The target, a transcriptional regulator from Burkholderia (possibly a single domain of it): MDAMAFWKAVGSKKVVEVCDAAETTFPYFKHIAHGRKRPSYDLAKKLSEHGTRITGQTMDIITLLEGPKRGAA

The starting binder, a 124-residue nanobody: AVQLQASGGGFVQPGGSLRLSCAASGFTSNEGRRGWFRQAPGKEREFVSYIFLYFDETYYADSVKGRFTISRDNSKNTVYLQMNSLRAEDTATYYCAKLTYLGGVVRVSNAQYWGQGTQVTVSS

Structure prediction before any mutation:
């Protein structure tokens, strides 16, 4: 799933826990989810791995790197 | 480098108060859990309190509830432990820590990073 779908599925509290484990911030994750910024491969990998470990829901690494399909900013 | 610096320990009479500080540096994120453990001589290190910084959510060991208050100053990247109504059994070395994700009960193994200890001595 993409970052926005993950956020909607698990809620902000779980996303903050995943961000802390991935050594990033919730504000930066929000930029990723809205397509304003793209993570590095290393960050995308950490987000996917810790997201799955903590929540059981998986963010696809390729989708994180490519960003969401075109939509409102 | 990641660092946590605890300060504010000292000597106090029973019923007194102290405020501990934990200054943090080198962290990429200031949104996770920061907290306090303590270790009395001859005892194992035990959990005291944490704050989940992003949500301002606090948690206390039963032995300190109602007497200790954890807080933070985001501008100084500092967490505080206000200790009131101190007792002799609160005598310990107090350690600041950053905690990982908790799957259940708070344990020493949940600490990713430790600060140096600060001594608190409660005696007549």

The site is a mostly helical stretch of the target, from K13 to P27, plus I54. It mixes hydrophobic side chains (V16, F26, I54) with charged ones (K13, K14, E17, D20) and includes a short loop from E23 to T25. Numbering is sequential along each chain, with no antibody scheme applied. All structures and binding outcomes here are computed, and none has been checked by experiment.

In the starting nanobody, the CDR2 aromatics F52, Y54 and F55 gather around target V16. Binder R33, E57 and K98 form salt bridges with target E17, K13 and D20, respectively. E31 in CDR1 meets the target's loop, while Y101 in CDR3 reaches target I54. Each trial edits the best design so far, called the reference, and is judged against it.

Trial 1 combines F52Y and Y101R, and is predicted to diminish binding sharply. In the reference, F52 rests against target V16 and E17, while Y101 hydrogen bonds to target K14 and lies against E17 and I54. The variant cannot be placed reliably. An arginine near target K14 may be repelled, but the added hydroxyl at 52 could also be responsible.

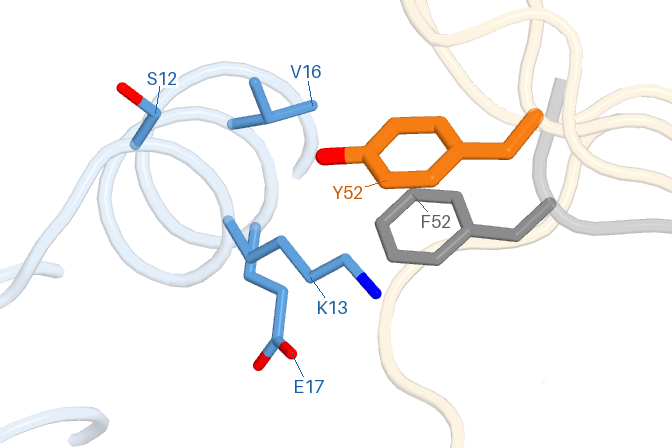
F52Y beside target K13, V16 and E17, with the old side chain in gray, the new one in orange and target residues in blue. Throughout, dashed lines are the polar contacts of just the one model drawn; some don't hold up in repeat predictions, and the text doesn't count them.

Trial 2 makes T28P in CDR1, an edit predicted to be very damaging. The threonine only brushes target E23 and T25, yet the proline variant has no dependable binding pose. Proline restricts the backbone and removes its NH, so the cost may lie in the shape of the loop.

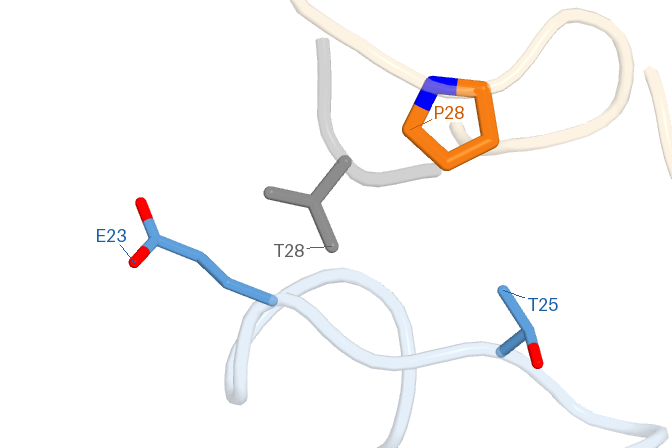
T28P near target E23 and T25, with the variant laid onto the reference pose.

Trial 3 pairs S29L with Y101H, and predicted binding falls steeply. S29 grazes target T24 and T25, whereas Y101 has a substantial role against target K14, E17 and I54. Histidine may be too short to take over that role, though without a trustworthy pose or separate tests, the leucine remains a suspect too.

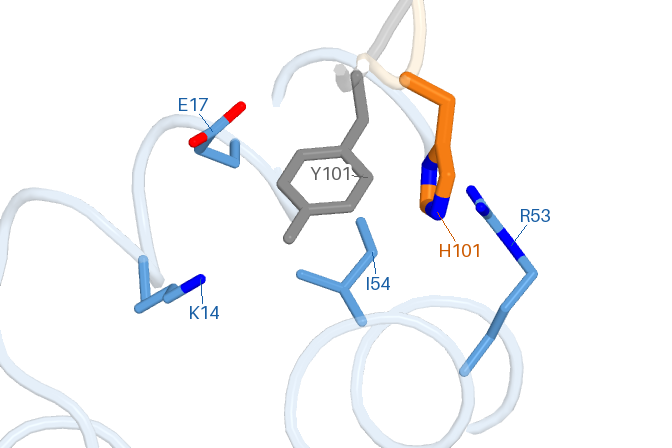
Y101H among target K14, E17, R53 and I54, with the variant superimposed on the reference pose.

In trial 4, E31V and Y113H are together predicted to diminish binding. E31 leans on target T25 and hydrogen bonds to the backbone of F26, while Y113 in CDR3 just reaches target E23. Valine's side chain cannot hydrogen bond, which is one plausible cost, but the variant's position is too uncertain to show what either new residue does.

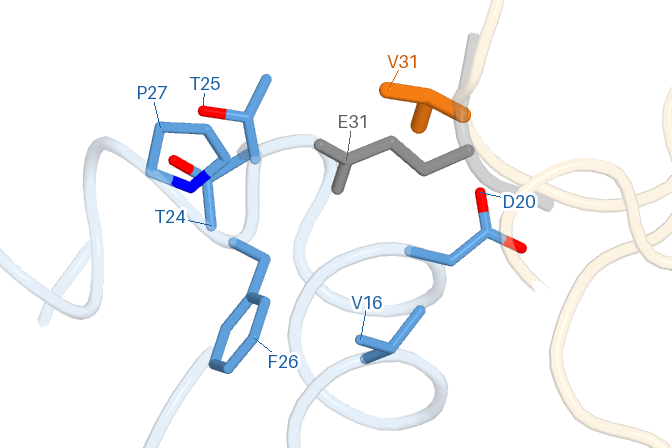
E31V with target D20, T24, T25 and F26.

Trial 5 brings G32H and F52R, a combination predicted to be severely damaging. G32 in CDR1 lies at the edge of target D20, where a side chain may not fit. Arginine at 52 replaces the ring covering target V16 with a flexible, charged group. Either could explain why no convincing complex emerges.

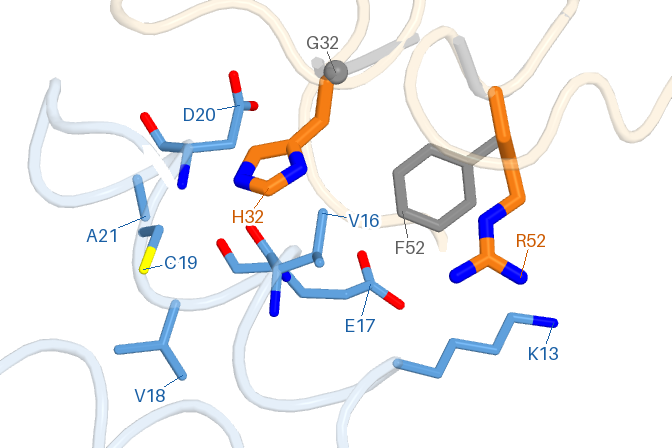
G32H and F52R near target K13, V16, E17 and D20, overlaid on the reference pose.

G32K and Y54G, in trial 6, are predicted to diminish binding greatly. Y54 normally covers target V16 and F26, and glycine leaves no side chain to do so. Lysine at 32 might seem a match for target D20, but the variant yields no reliable pose to support such a pairing.

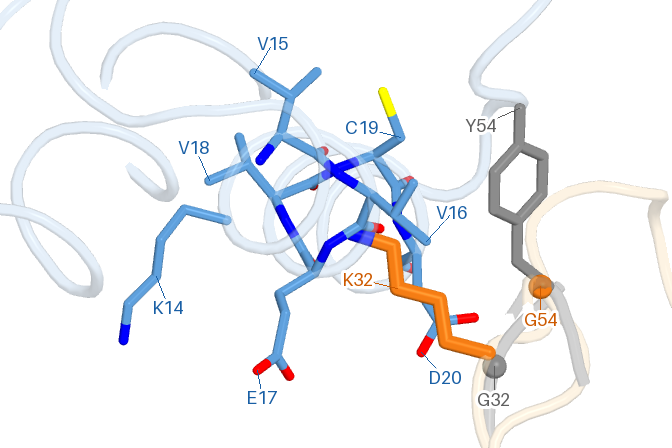
Y54G and G32K near target V16, E17 and D20, with the variant set onto the reference pose.

Trial 7 tests F55L alone, and it is predicted to be highly damaging. F55 lies against target K13 and V16, and with leucine the binder loses its well-defined placement. Since both residues are hydrophobic, the position seems to need something more, probably the reach and flat face of a ring.

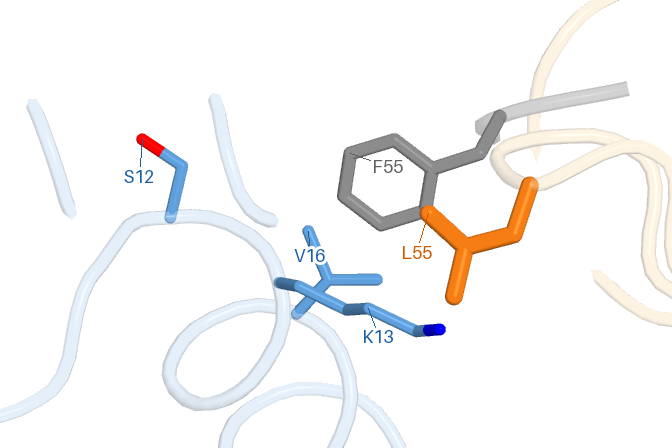
F55L next to target S12, K13 and V16.

Trial 8 combines F55S with L99V and is predicted to diminish binding heavily. Serine gives up the nonpolar surface that F55 presents to target K13 and V16, while L99 in CDR3 has only a marginal contact with target D20 to lose. The new pose is uncertain, but trial 7 suggests that removing the ring could be enough.

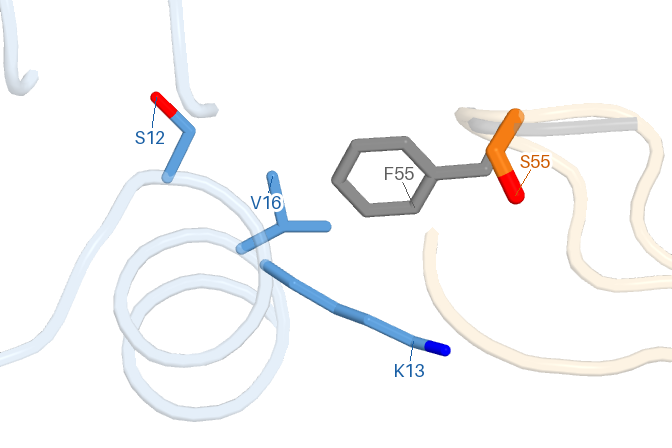
F55S by target S12, K13 and V16, overlaid on the reference pose.

Trial 9 makes the single edit G32R, with a large predicted loss of binding. Although acidic target D20 is next to the glycine, the arginine variant finds no credible fit. Histidine, lysine and arginine at 32 have all appeared in much poorer designs, and this isolated case suggests there is little room for bulk.

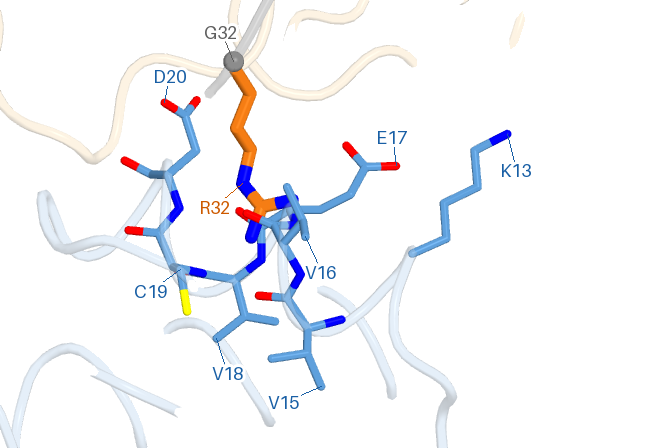
G32R near target V16, E17 and D20, with the variant laid onto the reference pose.

Trial 10 pairs E31S with F52W and is predicted to boost binding strongly. Tryptophan keeps the contacts with target V16 and E17, extends to K13 and hydrogen bonds to D20. Its indole offers both a broad surface and an NH donor, which suits a hydrophobic patch bordered by an acid. S31 bonds to the backbone of target T24, replacing the glutamate's contacts with T25 and F26.

The surroundings adjust as well. The backbone of binder G32 now hydrogen bonds to target D20, and binder Y113 bonds to target E23. Binder K98 trades its salt bridge with D20 for a hydrogen bond to that residue's backbone. Neither edit can be credited alone, and both are carried forward in the new reference.

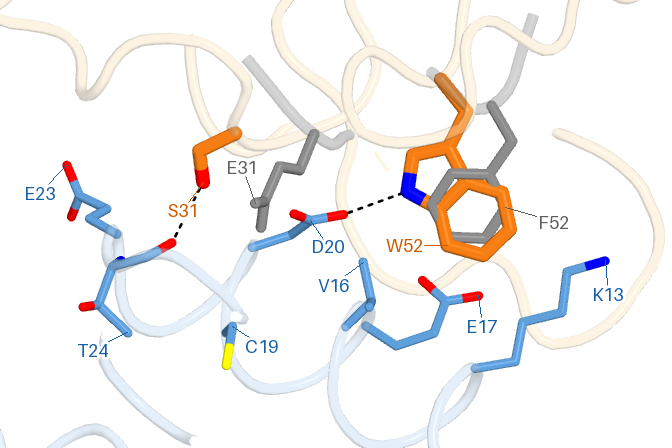
F52W and E31S with target K13, V16, E17, D20 and T24.

Trial 11 introduces T100S and L102R in CDR3, which are predicted to be very damaging. T100 sits snugly against target A21, whereas serine, a methyl group smaller, only skims D20 and A21. R102 keeps leucine's faint contact with target E17 and also approaches target R53. Lost packing or repulsion between like charges could be responsible, and a hydrogen bond gained between binder Q112 and target E23 does not compensate.

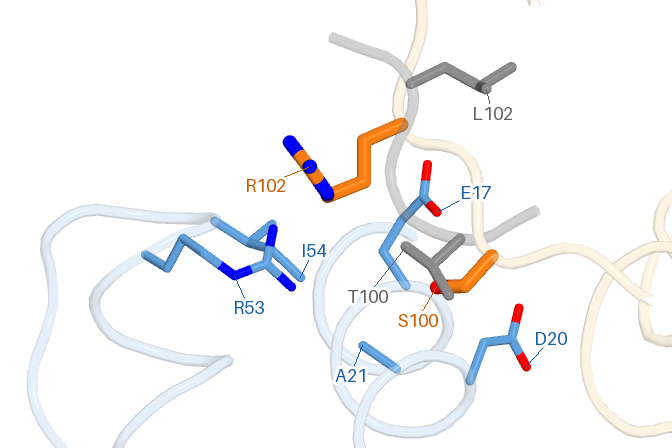
T100S and L102R with target E17, D20, A21 and R53.

Q112K, the edit in trial 12, is predicted to diminish binding. This CDR3 glutamine hydrogen bonds to the backbone of target A21, while lysine makes no lasting contact. The bond from binder K98 to the backbone of target D20 also disappears, suggesting that the neutral amide helps keep CDR3 seated.

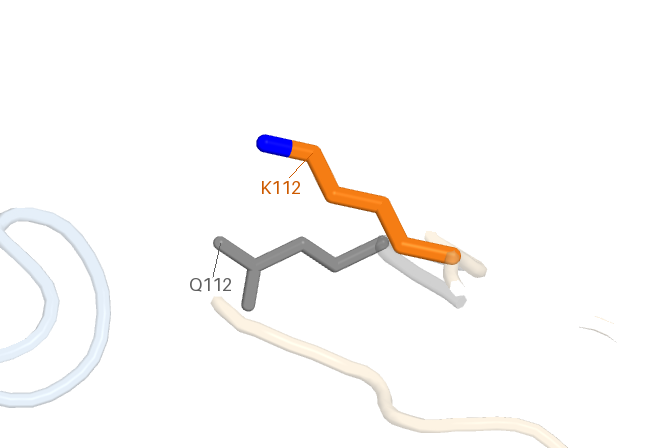
Q112K, with the old binder laid onto the new pose and no target residue close enough to draw.

Trial 13 combines S29Y and Y113K, and the pair is predicted to be damaging. Y29 makes fuller contact with target T25 than serine does. However, K113 gives up the tyrosine's packing and hydrogen bond with target E23, despite its complementary charge. Binder S31 and K98 also lose their bonds to the target backbone, and these losses appear to outweigh the added packing.

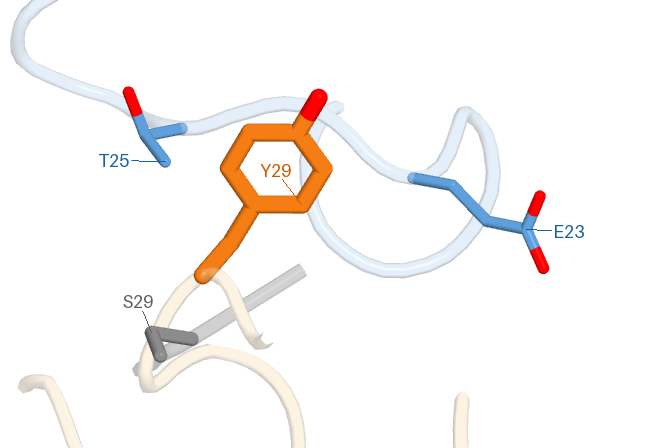
S29Y alongside target E23 and T25.

In trial 14, Y54L is predicted to diminish binding drastically. The tyrosine spans target V16 and F26, and the leucine variant cannot be positioned with any certainty. As at 55, an aliphatic side chain seems a poor substitute for a ring, here perhaps because target F26 favors an aromatic partner.

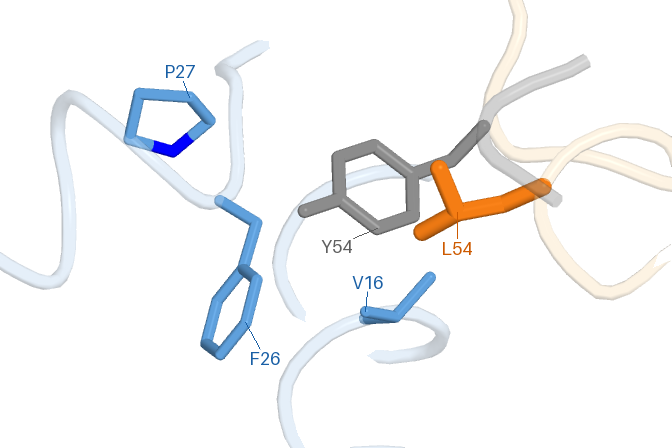
Y54L facing target V16, F26 and P27.

Trial 15 makes G103T in CDR3 and is predicted to be damaging. Neither residue holds a contact with the target, but binder K98 loses its bond to the backbone of target D20. The effect may be indirect, since branched threonine disfavors some backbone shapes open to glycine.

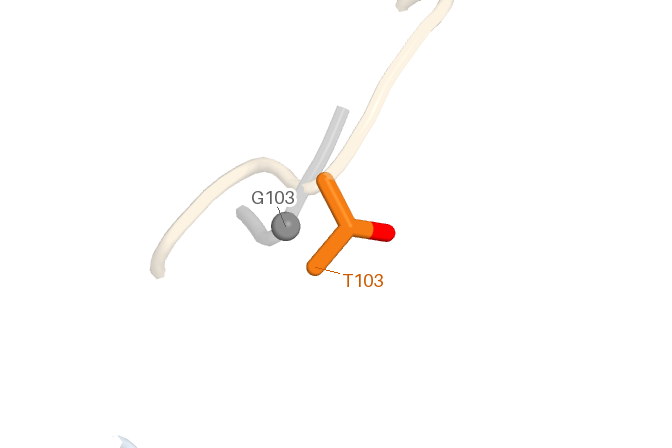
G103T, with no target residue near enough to be shown.

Trial 16 makes L102H in CDR3 and is predicted to be advantageous, so it becomes the reference. Leucine only glances off target E17, and histidine has no consistent target contact, so the contacts do not explain the gain. A small polar ring may simply suit this spot in the loop.

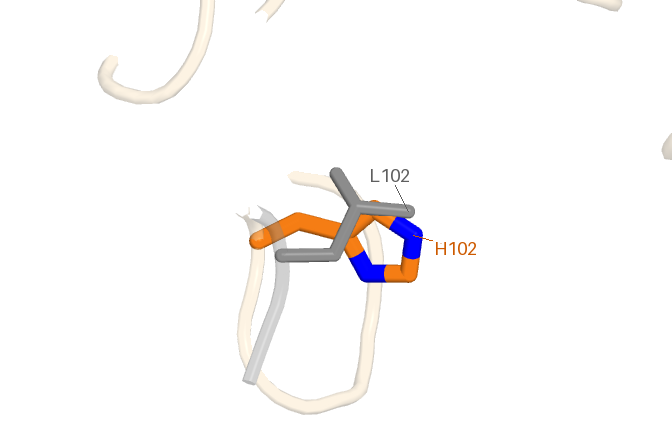
L102H, with no target residue within drawing range.

The best design overall carries E31S, F52W and L102H: AVQLQASGGGFVQPGGSLRLSCAASGFTSNSGRRGWFRQAPGKEREFVSYIWLYFDETYYADSVKGRFTISRDNSKNTVYLQMNSLRAEDTATYYCAKLTYHGGVVRVSNAQYWGQGTQVTVSS

It is predicted to bind far better than the starting nanobody, although confidence in its modelled interface is only moderate.

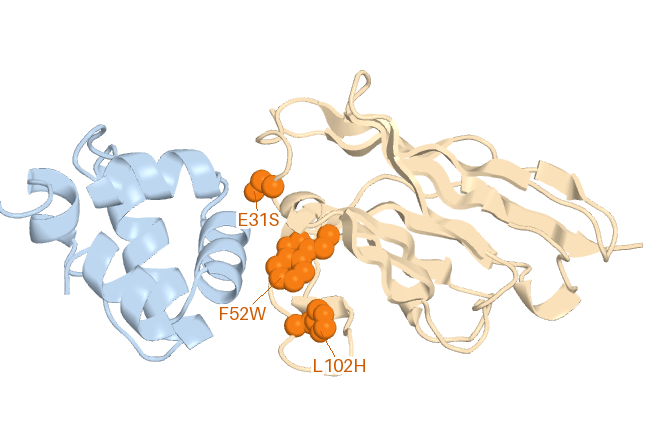
The whole final complex, with the target in pale blue, the binder in pale orange and the side chains changed by E31S, F52W and L102H as orange spheres.

For this target, the predictions favor an aromatic cluster around target V16. Binder W52 provides a broad ring and a donor for target D20, Y54 reaches target F26, and F55 lies against target K13. Leucine is a costly replacement at either 54 or 55. Nearby, the modelled interface keeps positive R33 opposite target E17, negative E57 opposite target K13, and the ring of Y101 against target E17 and I54.

From target D20 to T24, the predictions favor well-placed hydrogen bonds. CDR1 supplies them through small residues: T28, S31 (tested only alongside W52) and the backbone of G32. CDR3 supplies them through K98, Q112 and Y113, with T100 resting on target A21. Away from direct contact, histidine is preferred to leucine at binder position 102, and glycine to threonine at 103. The binder edits to avoid are proline at 28, bulk at 32 and the loss of a CDR2 ring. Nearby target acids are also no reason in themselves to add positive charge, as every variant with a new lysine or arginine is predicted to bind less well than its reference.